# Refining a nanobody against ClpL, substitution by substitution

The starting design was a nanobody directed at ClpL, an ATP-dependent protease ATP-binding subunit from Lactobacillaceae. The target sequence may represent a single domain.

Target: MEFSHLTKQDLSQIVDLLLADVQKTLAKKSIKLEVTKAAKDWLMEQGYDEAMGARPLRRVIEQQIRDKVTDFYLDHLDVKNLKADLVDGEIVISAA

Starting nanobody: EVQLVESGGGLVQAGGSLRLSCVASGIGANLLYVAWYRQPPGNERDWVATIAVVSINYADSVKGRFTVSRDNAKNTLYLQMNSLEPEDTATYYCWDELDDIWGQGTLVTVSS

Residues are numbered sequentially along each chain, without an antibody numbering scheme. All structures and outcomes came from comparing computed models of the complex, and none was measured.

The nanobody sat against helical segments and neighbouring loops of the target. In CDR1, L32 rested on the target's hydrophobic I14, L17 and L18, and N30 hydrogen-bonded to its R58. In CDR2, V54 and S55 hydrogen-bonded to the target's D10. In CDR3, L98 lay against target I14, L18 and A54, while D99 and D100 formed salt bridges with R58 and R55, respectively. This design was the first running best.

## 1. V53→F and W95→L

The candidate carrying V53→F and W95→L was predicted to bind the target less well than the running best. The binder's V53 had fitted against target Q13 and I14, and W95 against M1. The candidate could not be placed reliably, so its contacts were unknown. Phenylalanine may have crowded the helix, or leucine may have covered too little surface.

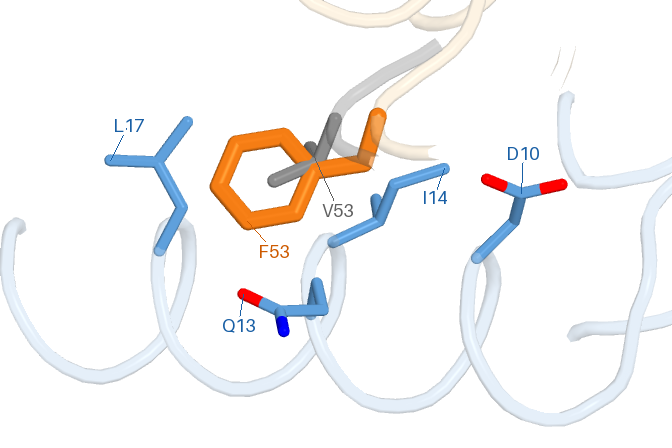
V53→F near target D10, Q13, I14 and L17, with the old side chain gray, the new one orange and target residues blue. Only one of the repeated predictions is pictured each time, with dashes for its possible hydrogen bonds; the description keeps to bonds found in a majority of the models.

## 2. S55→Y and D100→E

With S55→Y and D100→E, the nanobody underperformed the running best in the prediction, and its position became uncertain. Its S55 had hydrogen-bonded to target D10 through both backbone and side chain, and D100 had paired with R55. Tyrosine puts its hydroxyl much farther out, and glutamate moves the charge along by one carbon. Either could have upset a close polar fit.

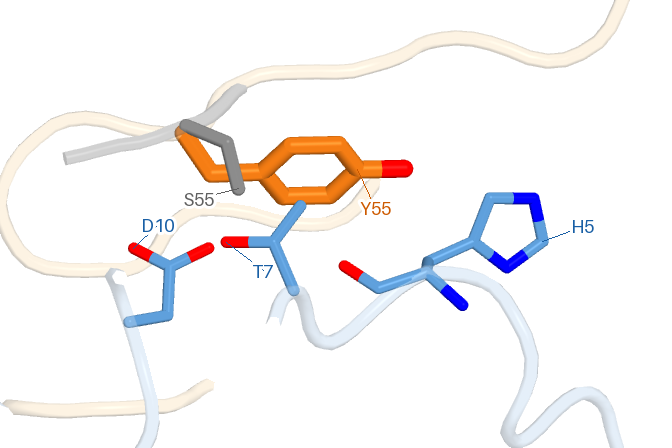
S55→Y near target H5, T7 and D10, with the variant overlaid on the earlier design's pose.

## 3. N30→D and A52→K

For N30→D with A52→K, the computed consequence was a large loss in complex formation. The binder's N30 had hydrogen-bonded to target R58, and A52 had sat against D10. Each new charge looked complementary to its neighbour, yet no dependable pose emerged. One possibility is that lysine lacked room where alanine had fitted.

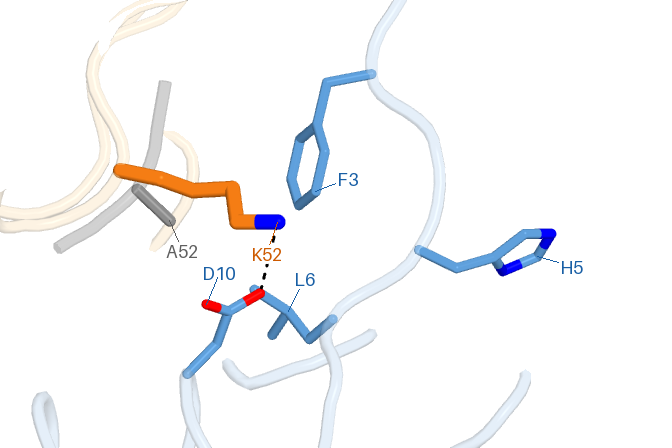
A52→K beside target F3, H5, L6 and D10.

## 4. V54→I and D99→N

After V54→I and D99→N, predicted binding stayed about level. The binder's I54 kept valine's contact with target Q9 and its backbone hydrogen bond to D10, and also reached Q13. Neutral N99 gave up the salt bridge and only grazed R58, while framework Y37 left target M1. A gain and a loss may have cancelled, or neither mattered much. The running best was unchanged.

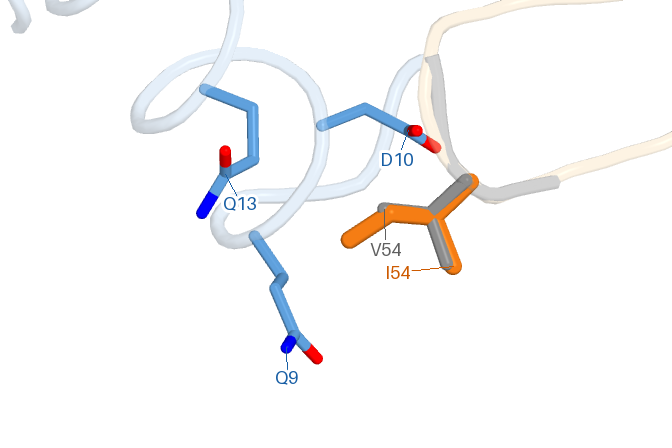
V54→I beside target Q9, D10 and Q13.

## 5. G28→T and V54→L

G28→T with V54→L seemed to help binding in the model, and this candidate became the running best. The binder's T28, like the glycine, merely brushed target R58. L54 retained the Q9 contact and the backbone bond to D10 and extended to Q13, while Y37 again left M1. Leucine may have covered the helix better, or threonine may have steadied CDR1, but their effects were not separated.

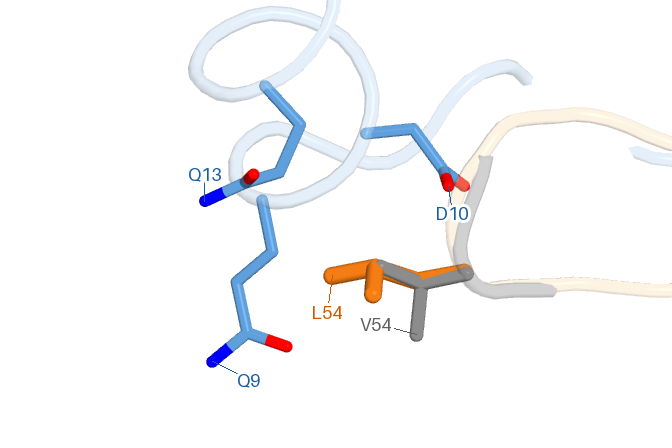
V54→L alongside target Q9, D10 and Q13.

## 6. L32→A and Y33→M

The candidate with L32→A and Y33→M was expected to bind more weakly than the running best. The binder's L32 had covered target I14, L17 and L18, whereas alanine scarcely reached I14 and L17. At position 33, tyrosine's contacts with L6 and A54 gave way to methionine's with S4, L6 and I14. The binder's N30 also lost its bond to R58, and L98 and D99 lost packing on L57 and R58, respectively. Uncovering the hydrophobic patch was a plausible cause, though it was not tested alone.

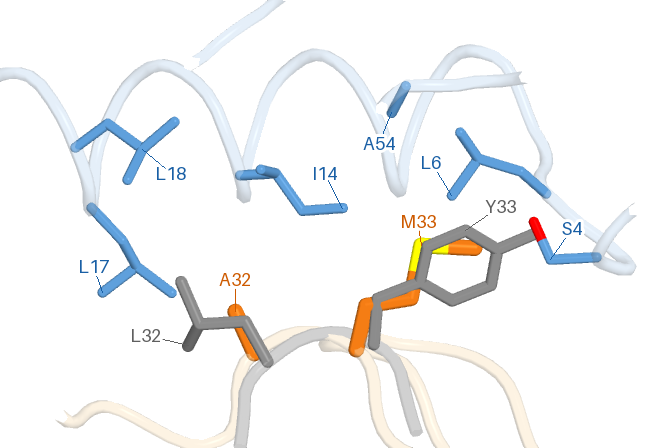
L32→A and Y33→M among target S4, L6, I14, L17, L18 and A54.

## 7. T50→P and N57→L

When T50→P and N57→L were assessed, predicted performance fell far below the running best, with no trustworthy placement. The binder's T50 had touched target S4, and N57 had by then no consistent partner, so the contacts explained little. Proline lacks a backbone NH and may have distorted the strand leading into CDR2.

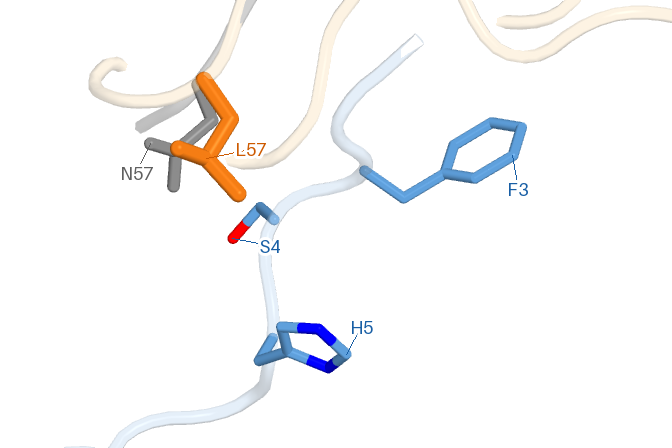
N57→L near target F3, S4 and H5, with the variant superimposed on the earlier design's pose.

## 8. Y33→L and D99→F

Y33→L with D99→F brought a predicted gain in complex formation, and both substitutions were carried forward. The binder's L33 kept tyrosine's contact with target L6 and traded A54 for I14, a good chemical match for leucine. F99 gave up the salt bridge but still lay against R58, and aromatic rings can stack favorably on arginine.

Around them, the binder's L54 gained packing on D10, W95 met R55, and E97 hydrogen-bonded to the backbone of target A54. N30 lost its bond to R58, and L98 left A54. The gain belonged to the pair and perhaps to this wider resettling.

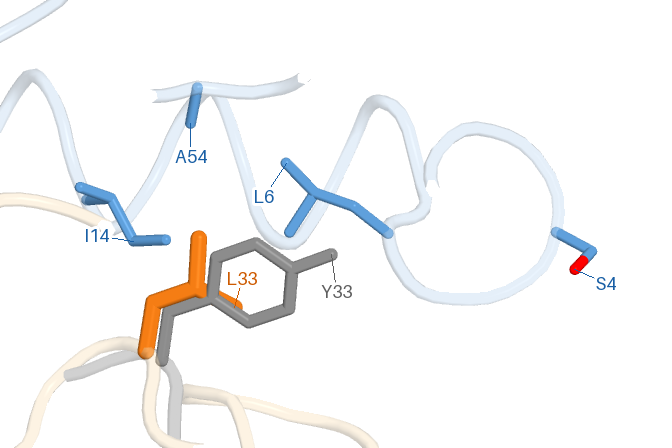
Y33→L amid target S4, L6, I14 and A54.

## 9. E97→K and F99→D

With E97→K and F99→D, modelled binding went down. The binder's K97 abandoned glutamate's hydrogen bond to the target A54 backbone, instead forming a salt bridge with E2 and touching F3. D99 restored the salt bridge to R58. The binder's Y37 and W47 picked up E2 and N57 met H5, but T50 left H5 and W95 left R55. The added charge pairs apparently did not repay what was lost, perhaps because exposed salt bridges compete with water.

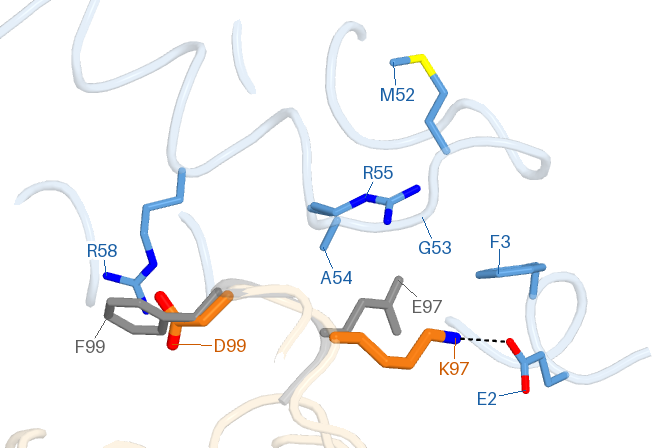
E97→K and F99→D with target residues including E2, F3, A54, R55 and R58.

## 10. L98→I

On its own, L98→I appeared neutral for predicted binding, and leucine was kept. The binder's L98 had rested on target I14 and L57, whereas isoleucine leaned on R58. The position seemed to tolerate a similarly sized aliphatic side chain, even with different partners.

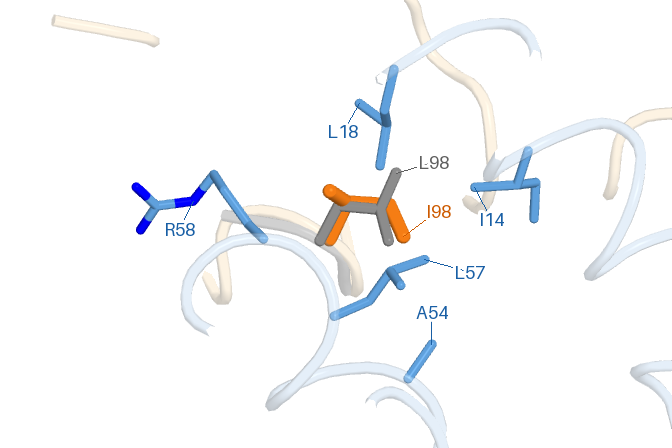
L98→I near target I14, L18, A54, L57 and R58.

## 11. L54→A and E97→K

The candidate bearing L54→A and E97→K was predicted to bind far less well than the running best, and its pose was unresolved. The binder's L54 had spanned target Q9, D10 and Q13, which alanine is too short to do, and lysine could not accept E97's hydrogen bond from the target backbone. E97→K had kept a pose in candidate 9, hinting that trimming L54 added damage, although the accompanying substitutions differed.

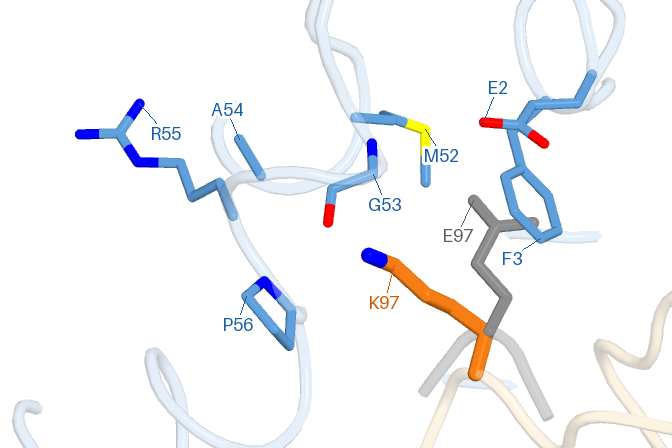
E97→K near target residues including E2, F3, M52, A54 and R55.

## 12. N30→G

Assessed alone, N30→G outperformed the running best in the prediction and was adopted. Neither asparagine nor glycine held a steady target contact here, but the neighbours changed. The binder's T28 gained a hydrogen bond to target D21, A29 settled against D21, and V53 reached L17, while T50 left H5. Glycine permits backbone shapes that other residues resist, and it probably let CDR1 lie closer to the helix.

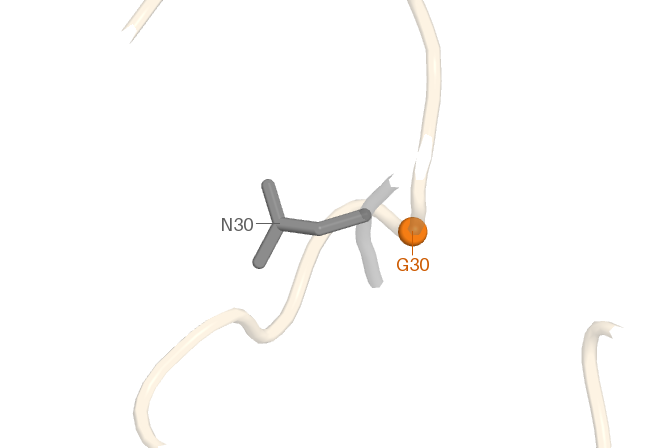
N30→G, with no target residue near enough to be drawn.

## 13. L98→E and D100→Q

L98→E with D100→Q produced a large computed loss in complex formation and left the binding position undetermined. Glutamate put a charge where the binder's L98 had met hydrophobic target I14 and L57. Glutamine removed the charge that D100 had paired with R55. Either mismatch could have been costly.

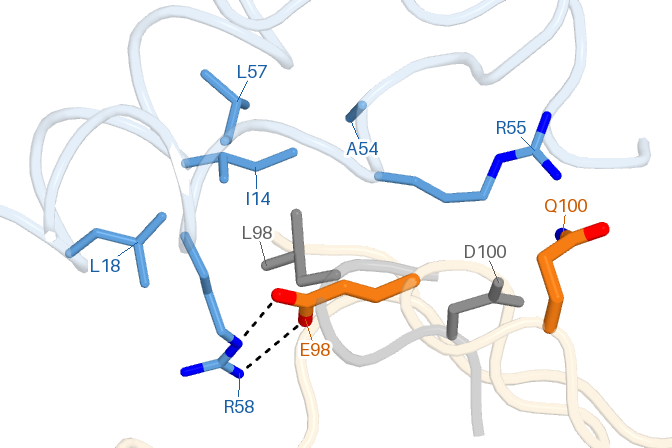
L98→E and D100→Q with target I14, L18, A54, R55, L57 and R58.

## 14. L32→P and L98→F

After L32→P and L98→F, predicted binding dropped sharply, and no reliable arrangement was found. The binder's L32 had covered target I14, L17 and L18, with L98 alongside on I14 and L57. Proline may have bent CDR1 away, or phenylalanine may have overfilled a space that accepted leucine and isoleucine.

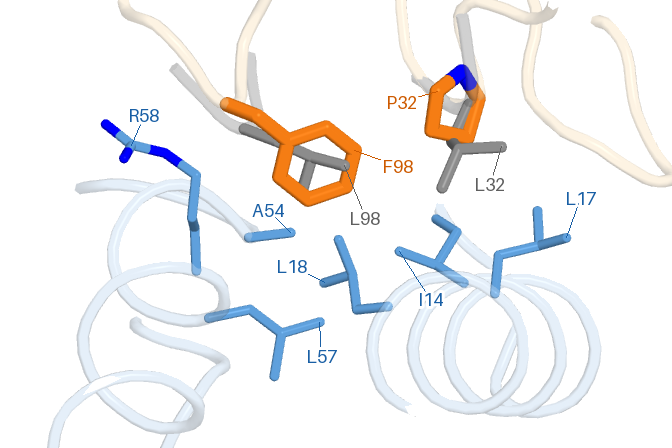
L32→P and L98→F around target I14, L17, L18, A54, L57 and R58.

## 15. T28→G and F99→D

T28→G with F99→D seemed to hurt modelled binding badly. The binder's G28 lost threonine's hydrogen bond to target D21, and A29 also came off D21. D99 regained the R58 salt bridge, L98 touched R58, and W95 and W102 met E2, without making up the difference. Both candidates that reinstated D99 had fallen behind, consistent with a preference for phenylalanine, but each carried another substitution.

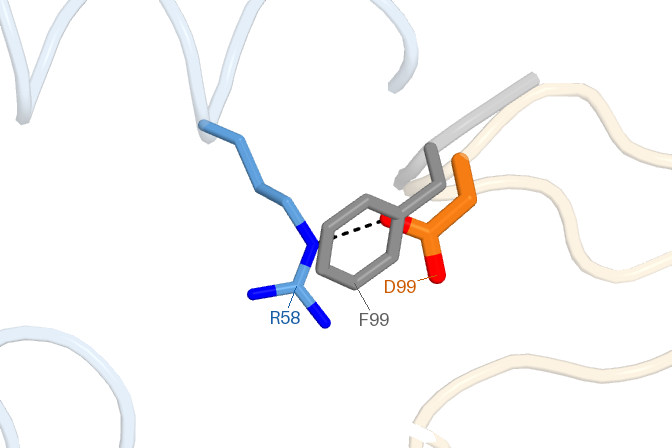
F99→D next to target R58.

## 16. V53→R and S55→N

The candidate with V53→R and S55→N was predicted to bind much more weakly than the running best and had no dependable pose. The binder's V53 had nestled against target Q13, I14 and L17, and both V53 and S55 had hydrogen-bonded to D10. A long, charged arginine on that largely hydrophobic surface, or a bulkier asparagine beside D10, may have displaced CDR2.

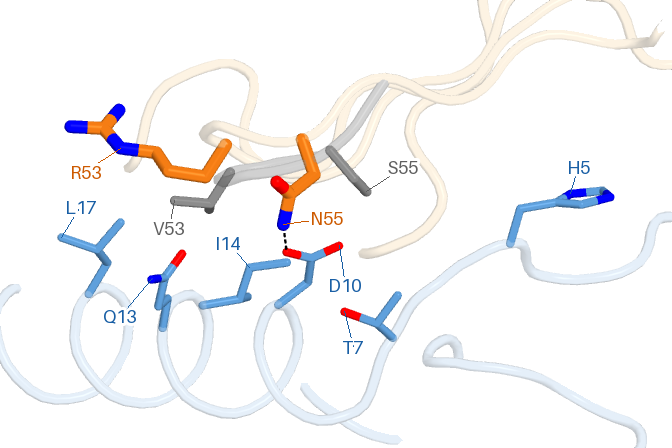
V53→R and S55→N near target H5, T7, D10, Q13, I14 and L17.

## The final design

Candidate 12 was the best overall, carrying G28→T, N30→G, Y33→L, V54→L and D99→F. Its interface was modelled with confidence, and its predicted binding was far better than the starting design's.

Final nanobody: EVQLVESGGGLVQAGGSLRLSCVASGITAGLLLVAWYRQPPGNERDWVATIAVLSINYADSVKGRFTVSRDNAKNTLYLQMNSLEPEDTATYYCWDELFDIWGQGTLVTVSS

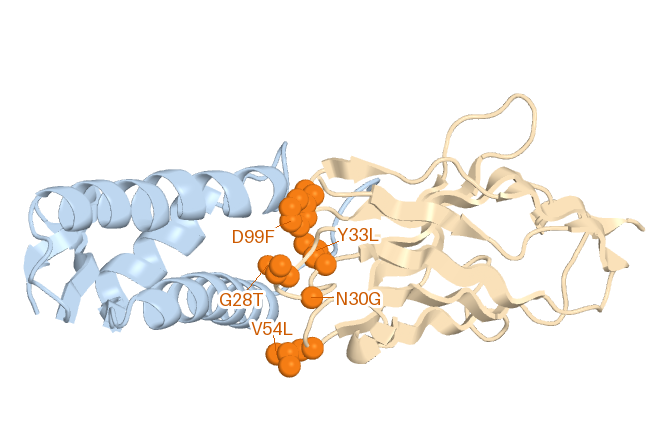
The whole final complex, with the target pale blue, the binder pale orange and side chains that differ from the start as orange spheres.

## What this target wants from a binder

The predictions favored aliphatic side chains over the target's L6, I14, L17, L18 and L57: leucine at binder positions 32 and 33, valine at 53, and leucine or isoleucine at 98. Around target D10, they favored small A52 and S55, backbone hydrogen bonds from positions 53 to 55, and L54 reaching across Q9 and Q13. In CDR1, glycine at 30 appeared to help T28 and A29 meet target D21.

In CDR3, the favored arrangement had E97 hydrogen-bonding to target S4 and the A54 backbone, D100 paired with R55, W95 against F3 and R55, and F99 against R58. Most of these preferences rested on paired substitutions, so they are less certain than the effects of N30→G and L98→I.

The predictions argued against shrinking L32 or L54, putting charges on the hydrophobic patch, adding bulk at 52, 53, 55 or 98, reversing the charge at 97, and placing proline at 32 or 50. Extra salt bridges alone were no guide to better predicted binding.